# Design review: a minibinder against a Mogibacterium GTP pyrophosphokinase

Target, GTP pyrophosphokinase (possibly one domain of it): MDQIQLAQQICQEAHYEQLDKAGKPYYLHPFAVADMCETEEEKVVAYLHDVLEDGEYDEVYLRMCGFSDKVVEAVKALTKDLDEDYMQYIDKISLNKLATSVKLADLSHNMDIRRIEHPDAEDYARVEKYRAAMKRLLQGNAN

Starting binder, 66 residues: SAANLSGGHGRRKGESLIEYALRLMRAFERAVAVRNKVLEEAGEDTPENKARAIREALEVFLYYAQ

Predicted structure:
């Protein structure tokens, strides 16, 4: 099984029956993010980027599956700790080139408010946070 | 099209990820400006005025994000 197929399988297993805020299957999100990415490494990281978040899967498991240190470290950078300040989390990502590329795709998907059938004020506030994060990452990329 | 609303994405063929990100950021900025203008003109911060402002902002987002 190649690394793309393995990452897709782990993504679907990790997010089994999970729903997003719009009530759609959650795995559609990492699949859409991967589709926006160019390289195999980026797509693999995109499929896996939320797999470590709830603690059921860990970095040891990913390494045992055969994912490289570069891939695993990018997935770790994309995983926000519960008590971590959001913009500090974005700054952590900005130090990892592979993670940054995937996060731009992730934020682009999350910023697309069309995915929410009846967006409310809370949804707009959340998208503003994503816009601020994207702006910070793009400024770092331009420098 | 409607396919972009259910789980896909709106990045165009040949558009870089950075170009796409900028397009979405600009579309959202315009949507927020419309929302704020609608609320200012309404004068009262009622649930009905908030809902209308959000609906009009969404229409603006759709126009500039496509």
């Amino acid at each position: 099984m190649d690394q793309i197929q393995l990452a897709q399988q782990i993504c679907q297993e990790a997010h089994y029956e999970q729903l997003d805020k719009a009530g759609k299957p959650y795995y559609l999100h990492p699949f859409a993010v991967a589709d926006m990415c160019e390289t195999e490494e980026e797509k693999v990281v995109a499929y896996l980027h939320d797999v470590l978040e709830d603690g059921e899967y860990d970095e040891v498991y990913l390494r045992m599956c055969g994912f490289s240190d570069k891939v695993v470290e990018a997935v770790k950078a994309l995983t926000k700790d519960l008590d971590e300040d959001y913009m500090q989390y974005i700054d952590k990502i900005s130090l990892n080139k592979l993670a940054t590329s995937v996060k731009l795709a992730d934020l682009s998907h999350n910023m697309d408010i069309r995915r929410i059938e009846h967006p409310d004020a809370e949804d707009y506030a959340r998208v503003e946070k994503y816009r601020a994060a994207m702006k910070r990452l793009l400024q770092g990329n331009a420098n | 099209s409607a396919a972009n609303l259910s789980g896909g994405h709106g990045r165009r063929k040949g558009e870089s990820l950075i170009e796409y990100a900028l397009r979405l950021m600009r579309a959202f900025e315009r949507a927020v400006a419309v929302r704020n203008k609608v609320l200012e003109e309404a004068g009262e911060d009622t649930p009905e005025n908030k809902a209308r402002a959000i609906r009009e902002a969404l229409e603006v987002f759709l126009y500039y994000a496509q």

## The site

In the starting design, the binder's N-terminal loop lay against target Ala32, Asp35, Met36 and His109. Helix 1 ran across a largely nonpolar surface including target Leu104, Ala105, Met111, Met134 and Leu138, and on to Tyr124, Val127 and Arg131. Helix 2 met the target loop around Ile113, Arg114 and Pro119, and also touched Tyr124.

All structures were computed, and every outcome is a prediction from the modelled interface, with nothing measured. Each step mutated the best design so far, the incumbent, and was compared with it.

## Helix 1 and the N-terminal loop

Step 1 combined G7S with L17R and was predicted to be deleterious. Binder Leu17 had rested on target Leu104 and Ala105, while Gly7 only grazed the target. The variant could not be placed reliably, so no new contacts explain the loss or assign it to either mutation.

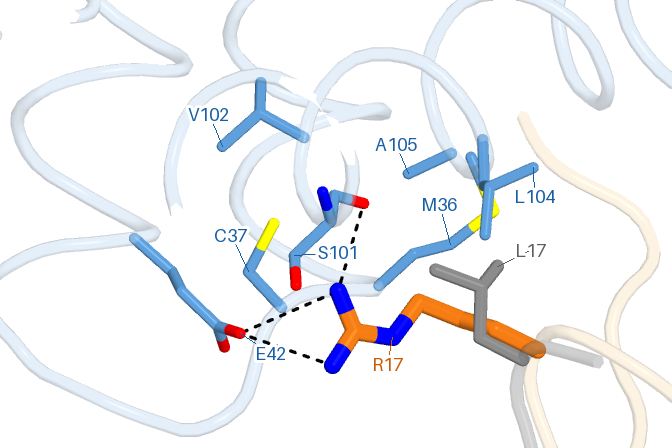
L17R near target Leu104 and Ala105, with the old side chain gray, the new one orange and target residues blue. The close-ups each come from a single predicted structure, whose polar contacts are dashed; the text goes by what most predictions agree on, which may be fewer bonds.

In step 2, L17M and F28I were predicted to be deleterious. Again no dependable binding mode emerged. Binder Phe28 had covered target Tyr124, Val127 and Glu128, a surface that a smaller, branched isoleucine may fill poorly, although replacing Leu17 could also have contributed.

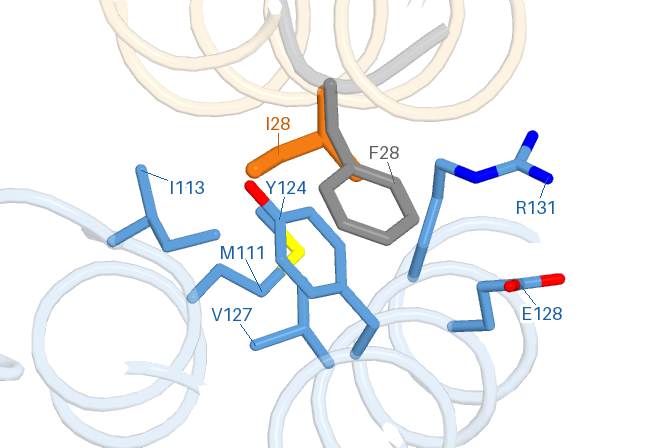
F28I beside target Tyr124, Val127 and Glu128.

Step 3 paired S6P with E29D, was predicted to be strongly beneficial, and gave a new incumbent. Binder Pro6, like serine, only brushed target Lys24 and Leu28. The shorter Asp29 kept the salt bridge to target Arg131 without glutamate's packing, and binder Tyr20 and Leu24 gained contacts with target Asp112. Proline may have stiffened the loop, but neither mutation was tested alone.

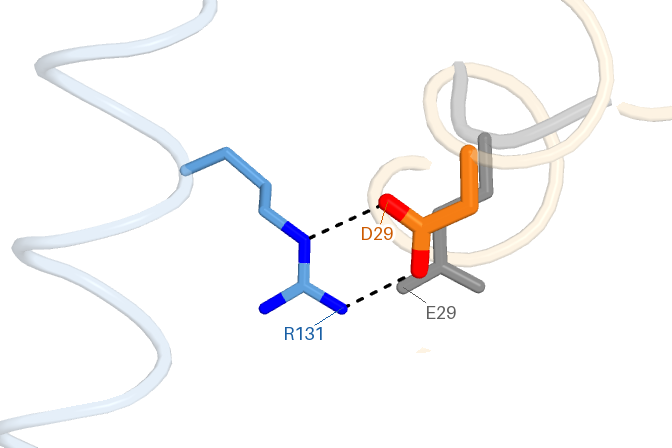
E29D beside target Arg131.

## Helix 2 and the target's Arg114 loop

R11Q and L58F, in step 4, were predicted to be beneficial and were carried forward. Binder Gln11 stayed against target Met36 but gave up arginine's hydrogen bond there and its salt bridge to Glu38. Phe58 kept leucine's contacts with target Pro119 and Tyr124 and added Ile113 and Arg114. That broader packing plausibly outweighed the polar losses.

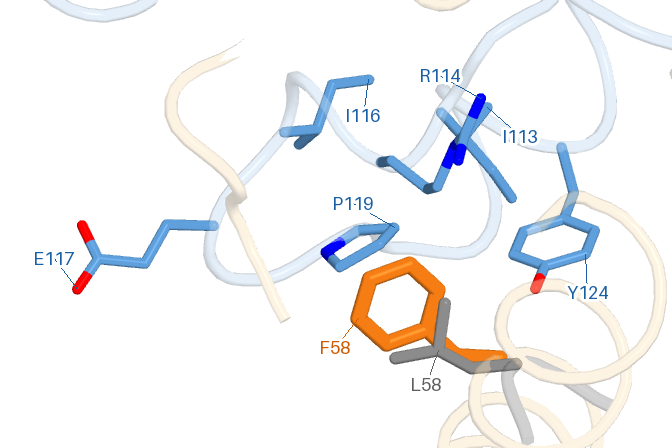
L58F among target Ile113, Arg114, Pro119 and Tyr124.

## The middle of helix 1

For step 5, A2L with M25K, the prediction was strongly deleterious. Binder Met25 had nestled among target Met111, Arg131, Met134 and Lys135. The binder now docked differently, with Lys25 paired to target Glu38 and Glu42, suggesting that a charge was unwelcome in the original pocket. Binder position 2 had little contact before or after.

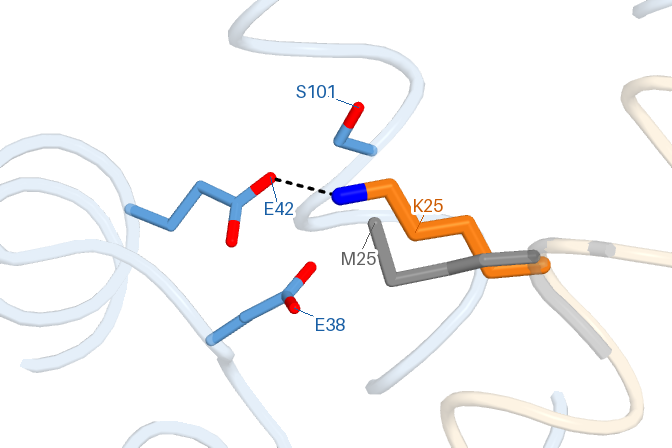
M25K near target Glu38 and Glu42, with the old binder laid onto the new pose.

Step 6 introduced A2Q and I18T, together predicted to be deleterious. Binder Gln2 found no lasting partner, and Thr18 only skimmed target Leu138, against which isoleucine had packed. A polar side chain may suit that edge poorly, though its share of the loss was not isolated.

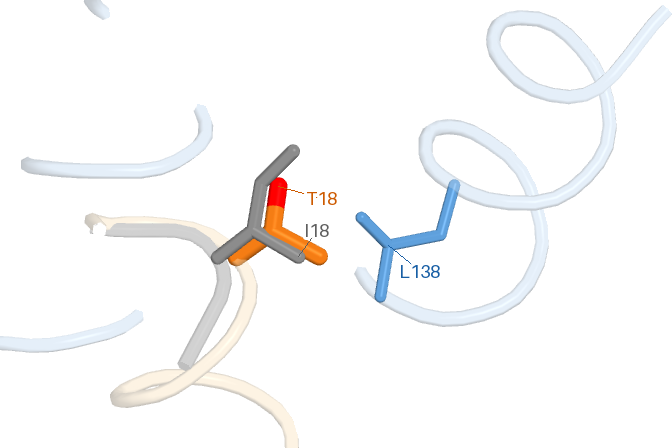
I18T beside target Leu138.

I18V alone, in step 7, was predicted to be neutral and was not kept. Valine still reached target Leu138, so a smaller nonpolar side chain appeared sufficient.

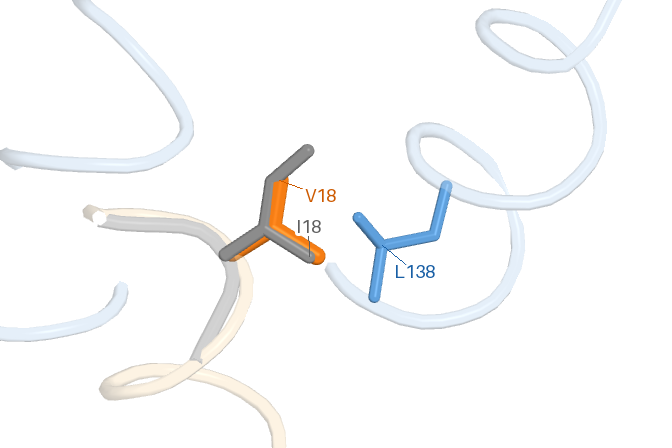
I18V beside target Leu138.

Step 8 made L24F and M25F, a pair predicted to be strongly deleterious. Binder Phe24 retained leucine's partners, target Ser108, Met111 and Asp112. Phe25 kept target Arg131 and Lys135 but lost Met111 and Met134. Rigid rings may have been too bulky to let the helix settle.

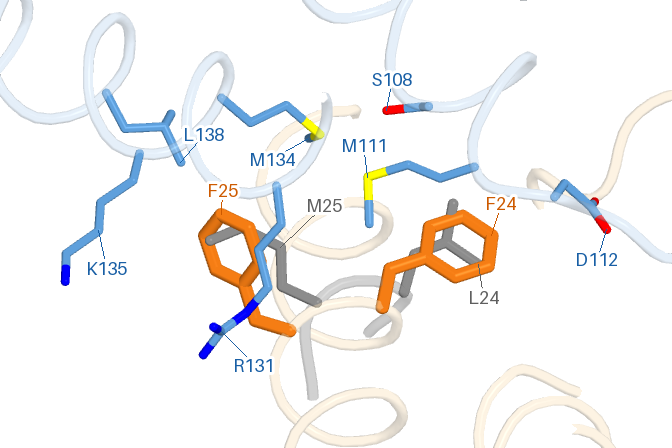
M25F and L24F among target Ser108, Met111, Arg131 and Met134.

## The N-terminal loop and the Leu104 patch

A neutral prediction followed G7H and H9N in step 9, and the incumbent stood. Binder Asn9 preserved histidine's hydrogen bond to target Asp35. His7 leaned on target Lys24 and Leu28 and made a backbone hydrogen bond to His109, while binder Gly8 lost its own. The loop seemed to trade comparable contacts.

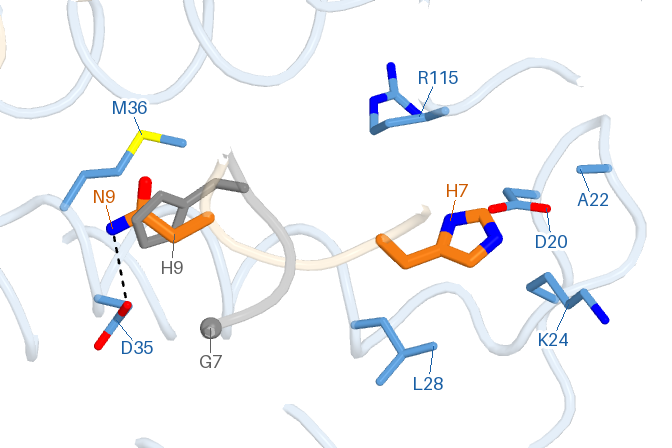
H9N and G7H near target Lys24, Leu28, Asp35 and Met36.

Step 10, G7A with L17R, was predicted to be neutral and was not retained. Binder Ala7 hardly met the target. Arg17 left target Leu104 but kept Ala105, adding a salt bridge to Glu42 and a hydrogen bond to the Ser101 backbone. These polar partners apparently accommodated its charge. The contrast with step 1 could reflect either position 7 or the intervening mutations.

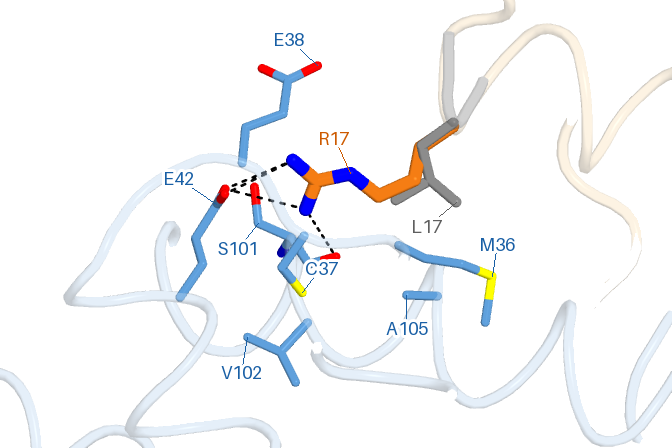
L17R near target Glu42, Ser101 and Ala105.

## Helix 2 and the surface from Asp112 to Tyr124

In step 11, L17W and F58V were predicted to be deleterious. Binder Trp17 kept target Leu104 but exchanged Ala105 for Glu38 and Ser101. Val58 touched target Pro119 and Tyr124 but no longer reached Ile113 or Arg114. Its short reach is a plausible cause, though tryptophan's bulk may also have mattered.

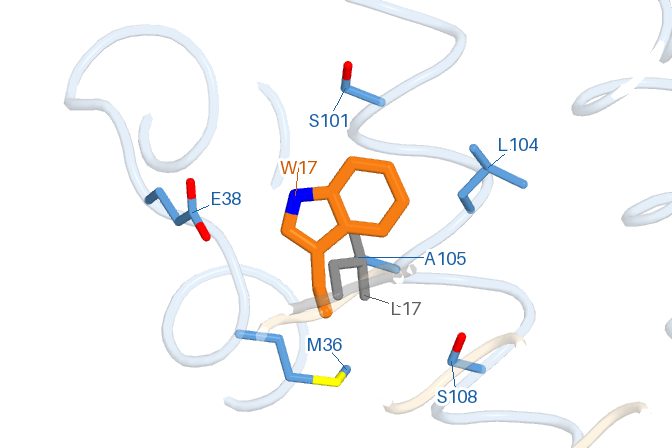
L17W near target Glu38, Ser101 and Leu104.

Step 12 brought G10L and I54T, with a strongly deleterious prediction. Binder Leu10 gained packing against target Arg114. Ile54 had rested on target Asp120, Ala121 and Tyr124, whereas Thr54 met only Pro119. Losing that nonpolar support seems the likelier cause, although the pair was not separated.

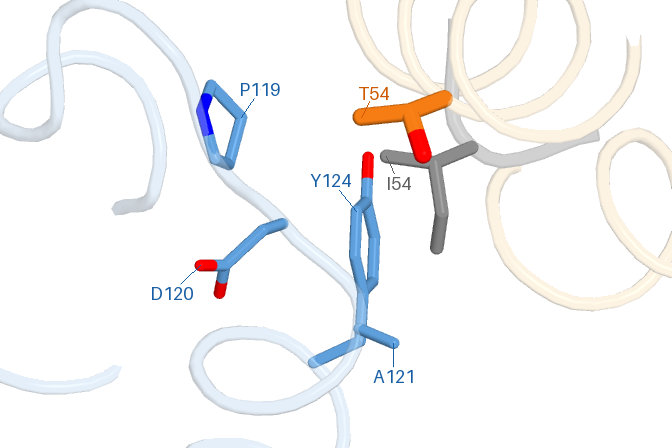
I54T among target Pro119, Asp120, Ala121 and Tyr124.

L62K, the sole mutation of step 13, was predicted to be beneficial and joined the incumbent. Lysine lay against target Arg114 as leucine had, and binder Leu5 gained contacts with target Arg114 and Arg115. Those gains had also appeared in neutral step 10, so the contacts do not clearly explain the benefit.

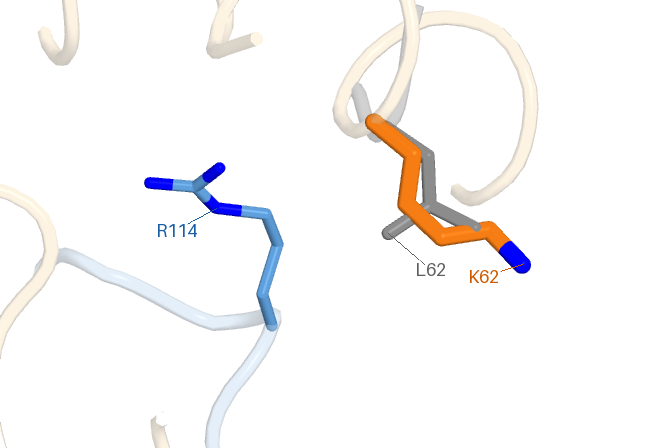
L62K beside target Arg114.

Step 14 combined L24Y with F61W and was predicted to be strongly deleterious. Binder Tyr24 lost target Ser108, while Trp61 shifted from target Asp112 and Arg114 toward Met111 and Val127. Binder Tyr20 also lost its hydrogen bond to target Asp112. With both enlarged side chains against target Met111, crowding is a reasonable inference.

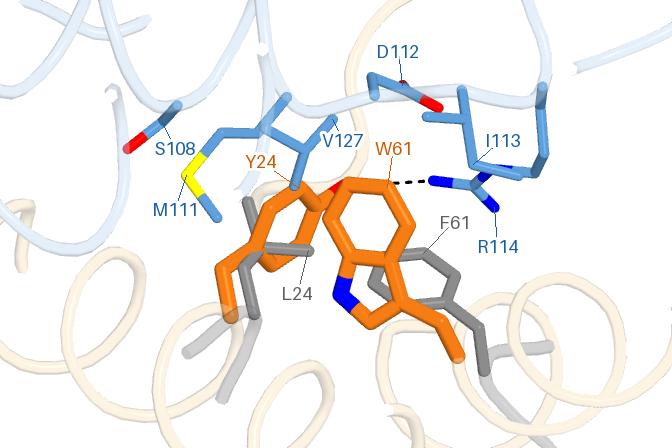
F61W and L24Y around target Met111, Asp112, Ile113 and Val127.

For G10I, in step 15, the prediction was neutral, and glycine stayed. Isoleucine packed against target Arg114, but binder His9 and Gln11 each lost a contact. This tolerance of bulk at position 10 strengthened the suspicion that I54T had driven the loss in step 12.

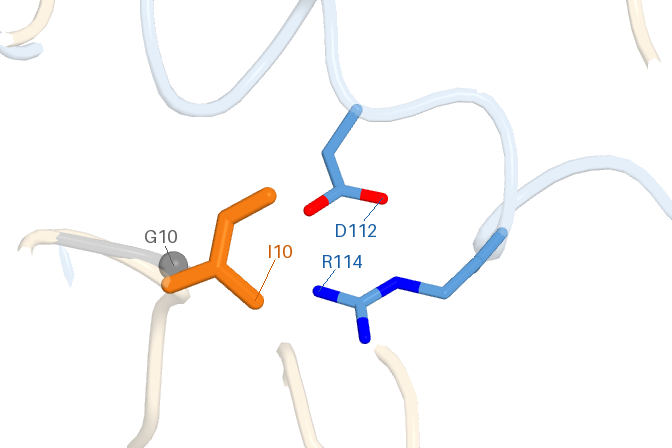
G10I near target Asp112 and Arg114.

## Both helices, around target Met134 and Tyr124

Step 16, G7L with A21Y, was predicted to be neutral and left the incumbent unchanged. Binder Leu7 made only glancing contact. Tyr21 added target Met111 to alanine's contact with Met134, but binder Leu24 came off target Ser108 and binder Met25 off target Met134. The ring may have gained surface at its neighbors' expense.

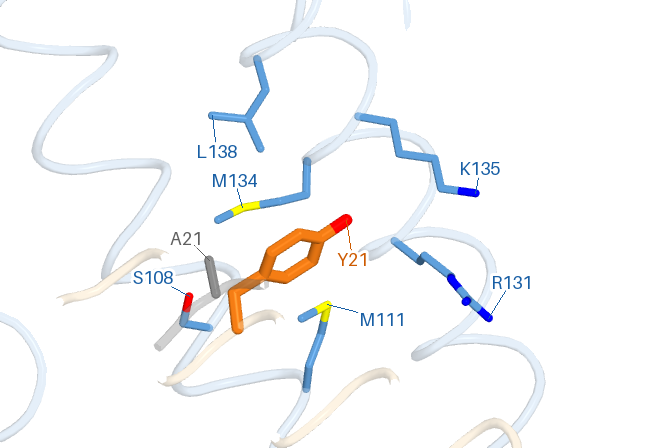
A21Y near target Ser108, Met111 and Met134.

A21L and M25Q, in step 17, were predicted to be strongly deleterious. Binder Leu21 added contacts with target Leu104 and Ser108, but Gln25 held only target Met134, losing Met111, Arg131 and Lys135. As in step 5, the result suggested that a polar residue was a poor substitute for methionine.

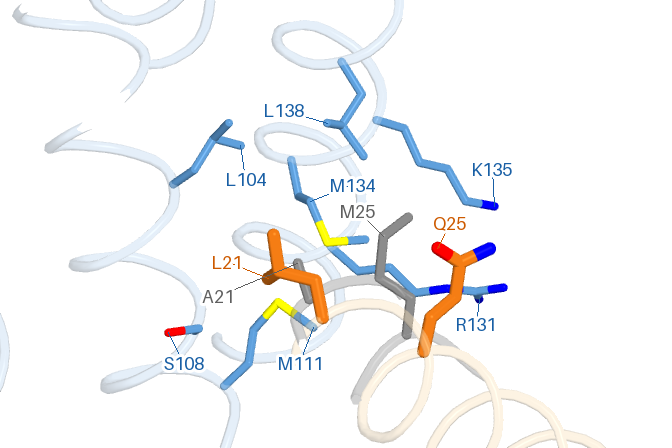
M25Q and A21L among target Leu104, Met111, Arg131 and Met134.

Step 18 paired A21V with F58M; this was predicted to be beneficial, and both were kept. Binder Val21 bridged target Leu104 and Met134. Met58 retained target Ile113 and Pro119, released Arg114, and packed against Asp123 and Tyr124. Either valine's modest extra volume or methionine's flexibility could have improved the fit.

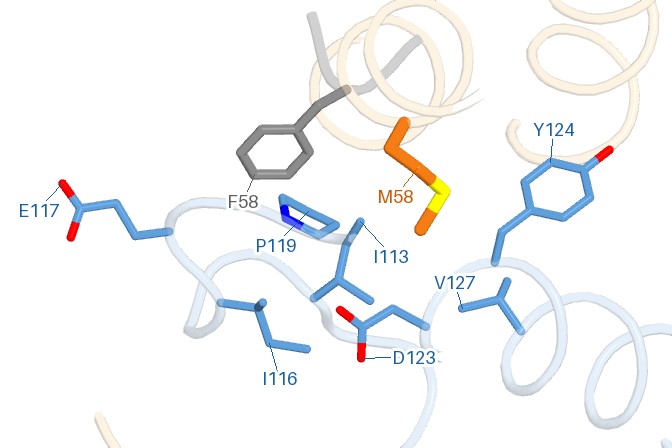
F58M among target Ile113, Pro119, Asp123 and Tyr124.

In step 19, G7I and F28K drew a strongly deleterious prediction. Binder Gly7 had been peripheral, whereas Phe28 had lain across target Tyr124, Val127, Glu128 and Arg131. The variant had no reliable placement, so blaming the lost ring, or a positive charge near target Arg131, remains an inference.

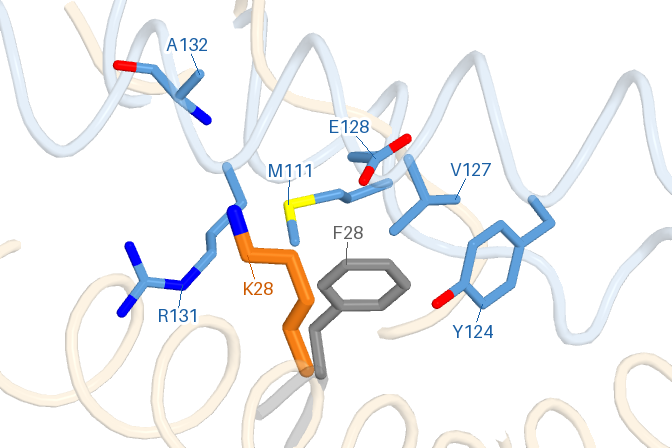
F28K near target Tyr124, Val127, Glu128 and Arg131, with the variant laid onto the earlier design's pose.

## The whole interface

The design from step 18 was the best overall. It carried S6P, R11Q, A21V, E29D, L58M and L62K relative to the start and was predicted to be far better, with a confidently modelled interface.

Final binder: SAANLPGGHGQRKGESLIEYVLRLMRAFDRAVAVRNKVLEEAGEDTPENKARAIREAMEVFKYYAQ

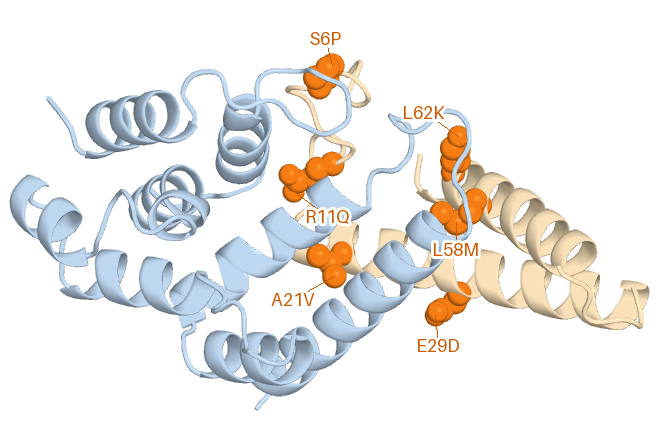
The final complex, with the target pale blue, the binder pale orange and side chains that differ from the start as orange spheres.

## What the target wants

The predictions favored a nonpolar face on binder helix 1: Val21 between target Leu104 and Met134, Leu24 against target Ser108 and Met111, flexible Met25 by target Met134, and aromatic Phe28 over target Tyr124 and Val127. At its edge, acidic Asp29 paired with target Arg131.

On binder helix 2, they favored nonpolar Ile54 against target Tyr124, a side chain at 58 able to span target Ile113 and Pro119, and Phe61 beside target Ile113. Binder Lys62, the only benefit shown in isolation, hydrogen-bonded to the backbone of target Ile116 and Glu117 in the final model. The binder loop did well with Pro6 and a hydrogen-bonding partner for target Asp35 at position 9, while positions 7, 10 and 17 tolerated some variation.

The predictions argued against polar or charged residues at binder positions 25, 28 and 54, short branched ones at 28 and 58, and added aromatic bulk at 24, 25 and 61. These cautions all came from paired mutations, so each remains an inference about the individual position.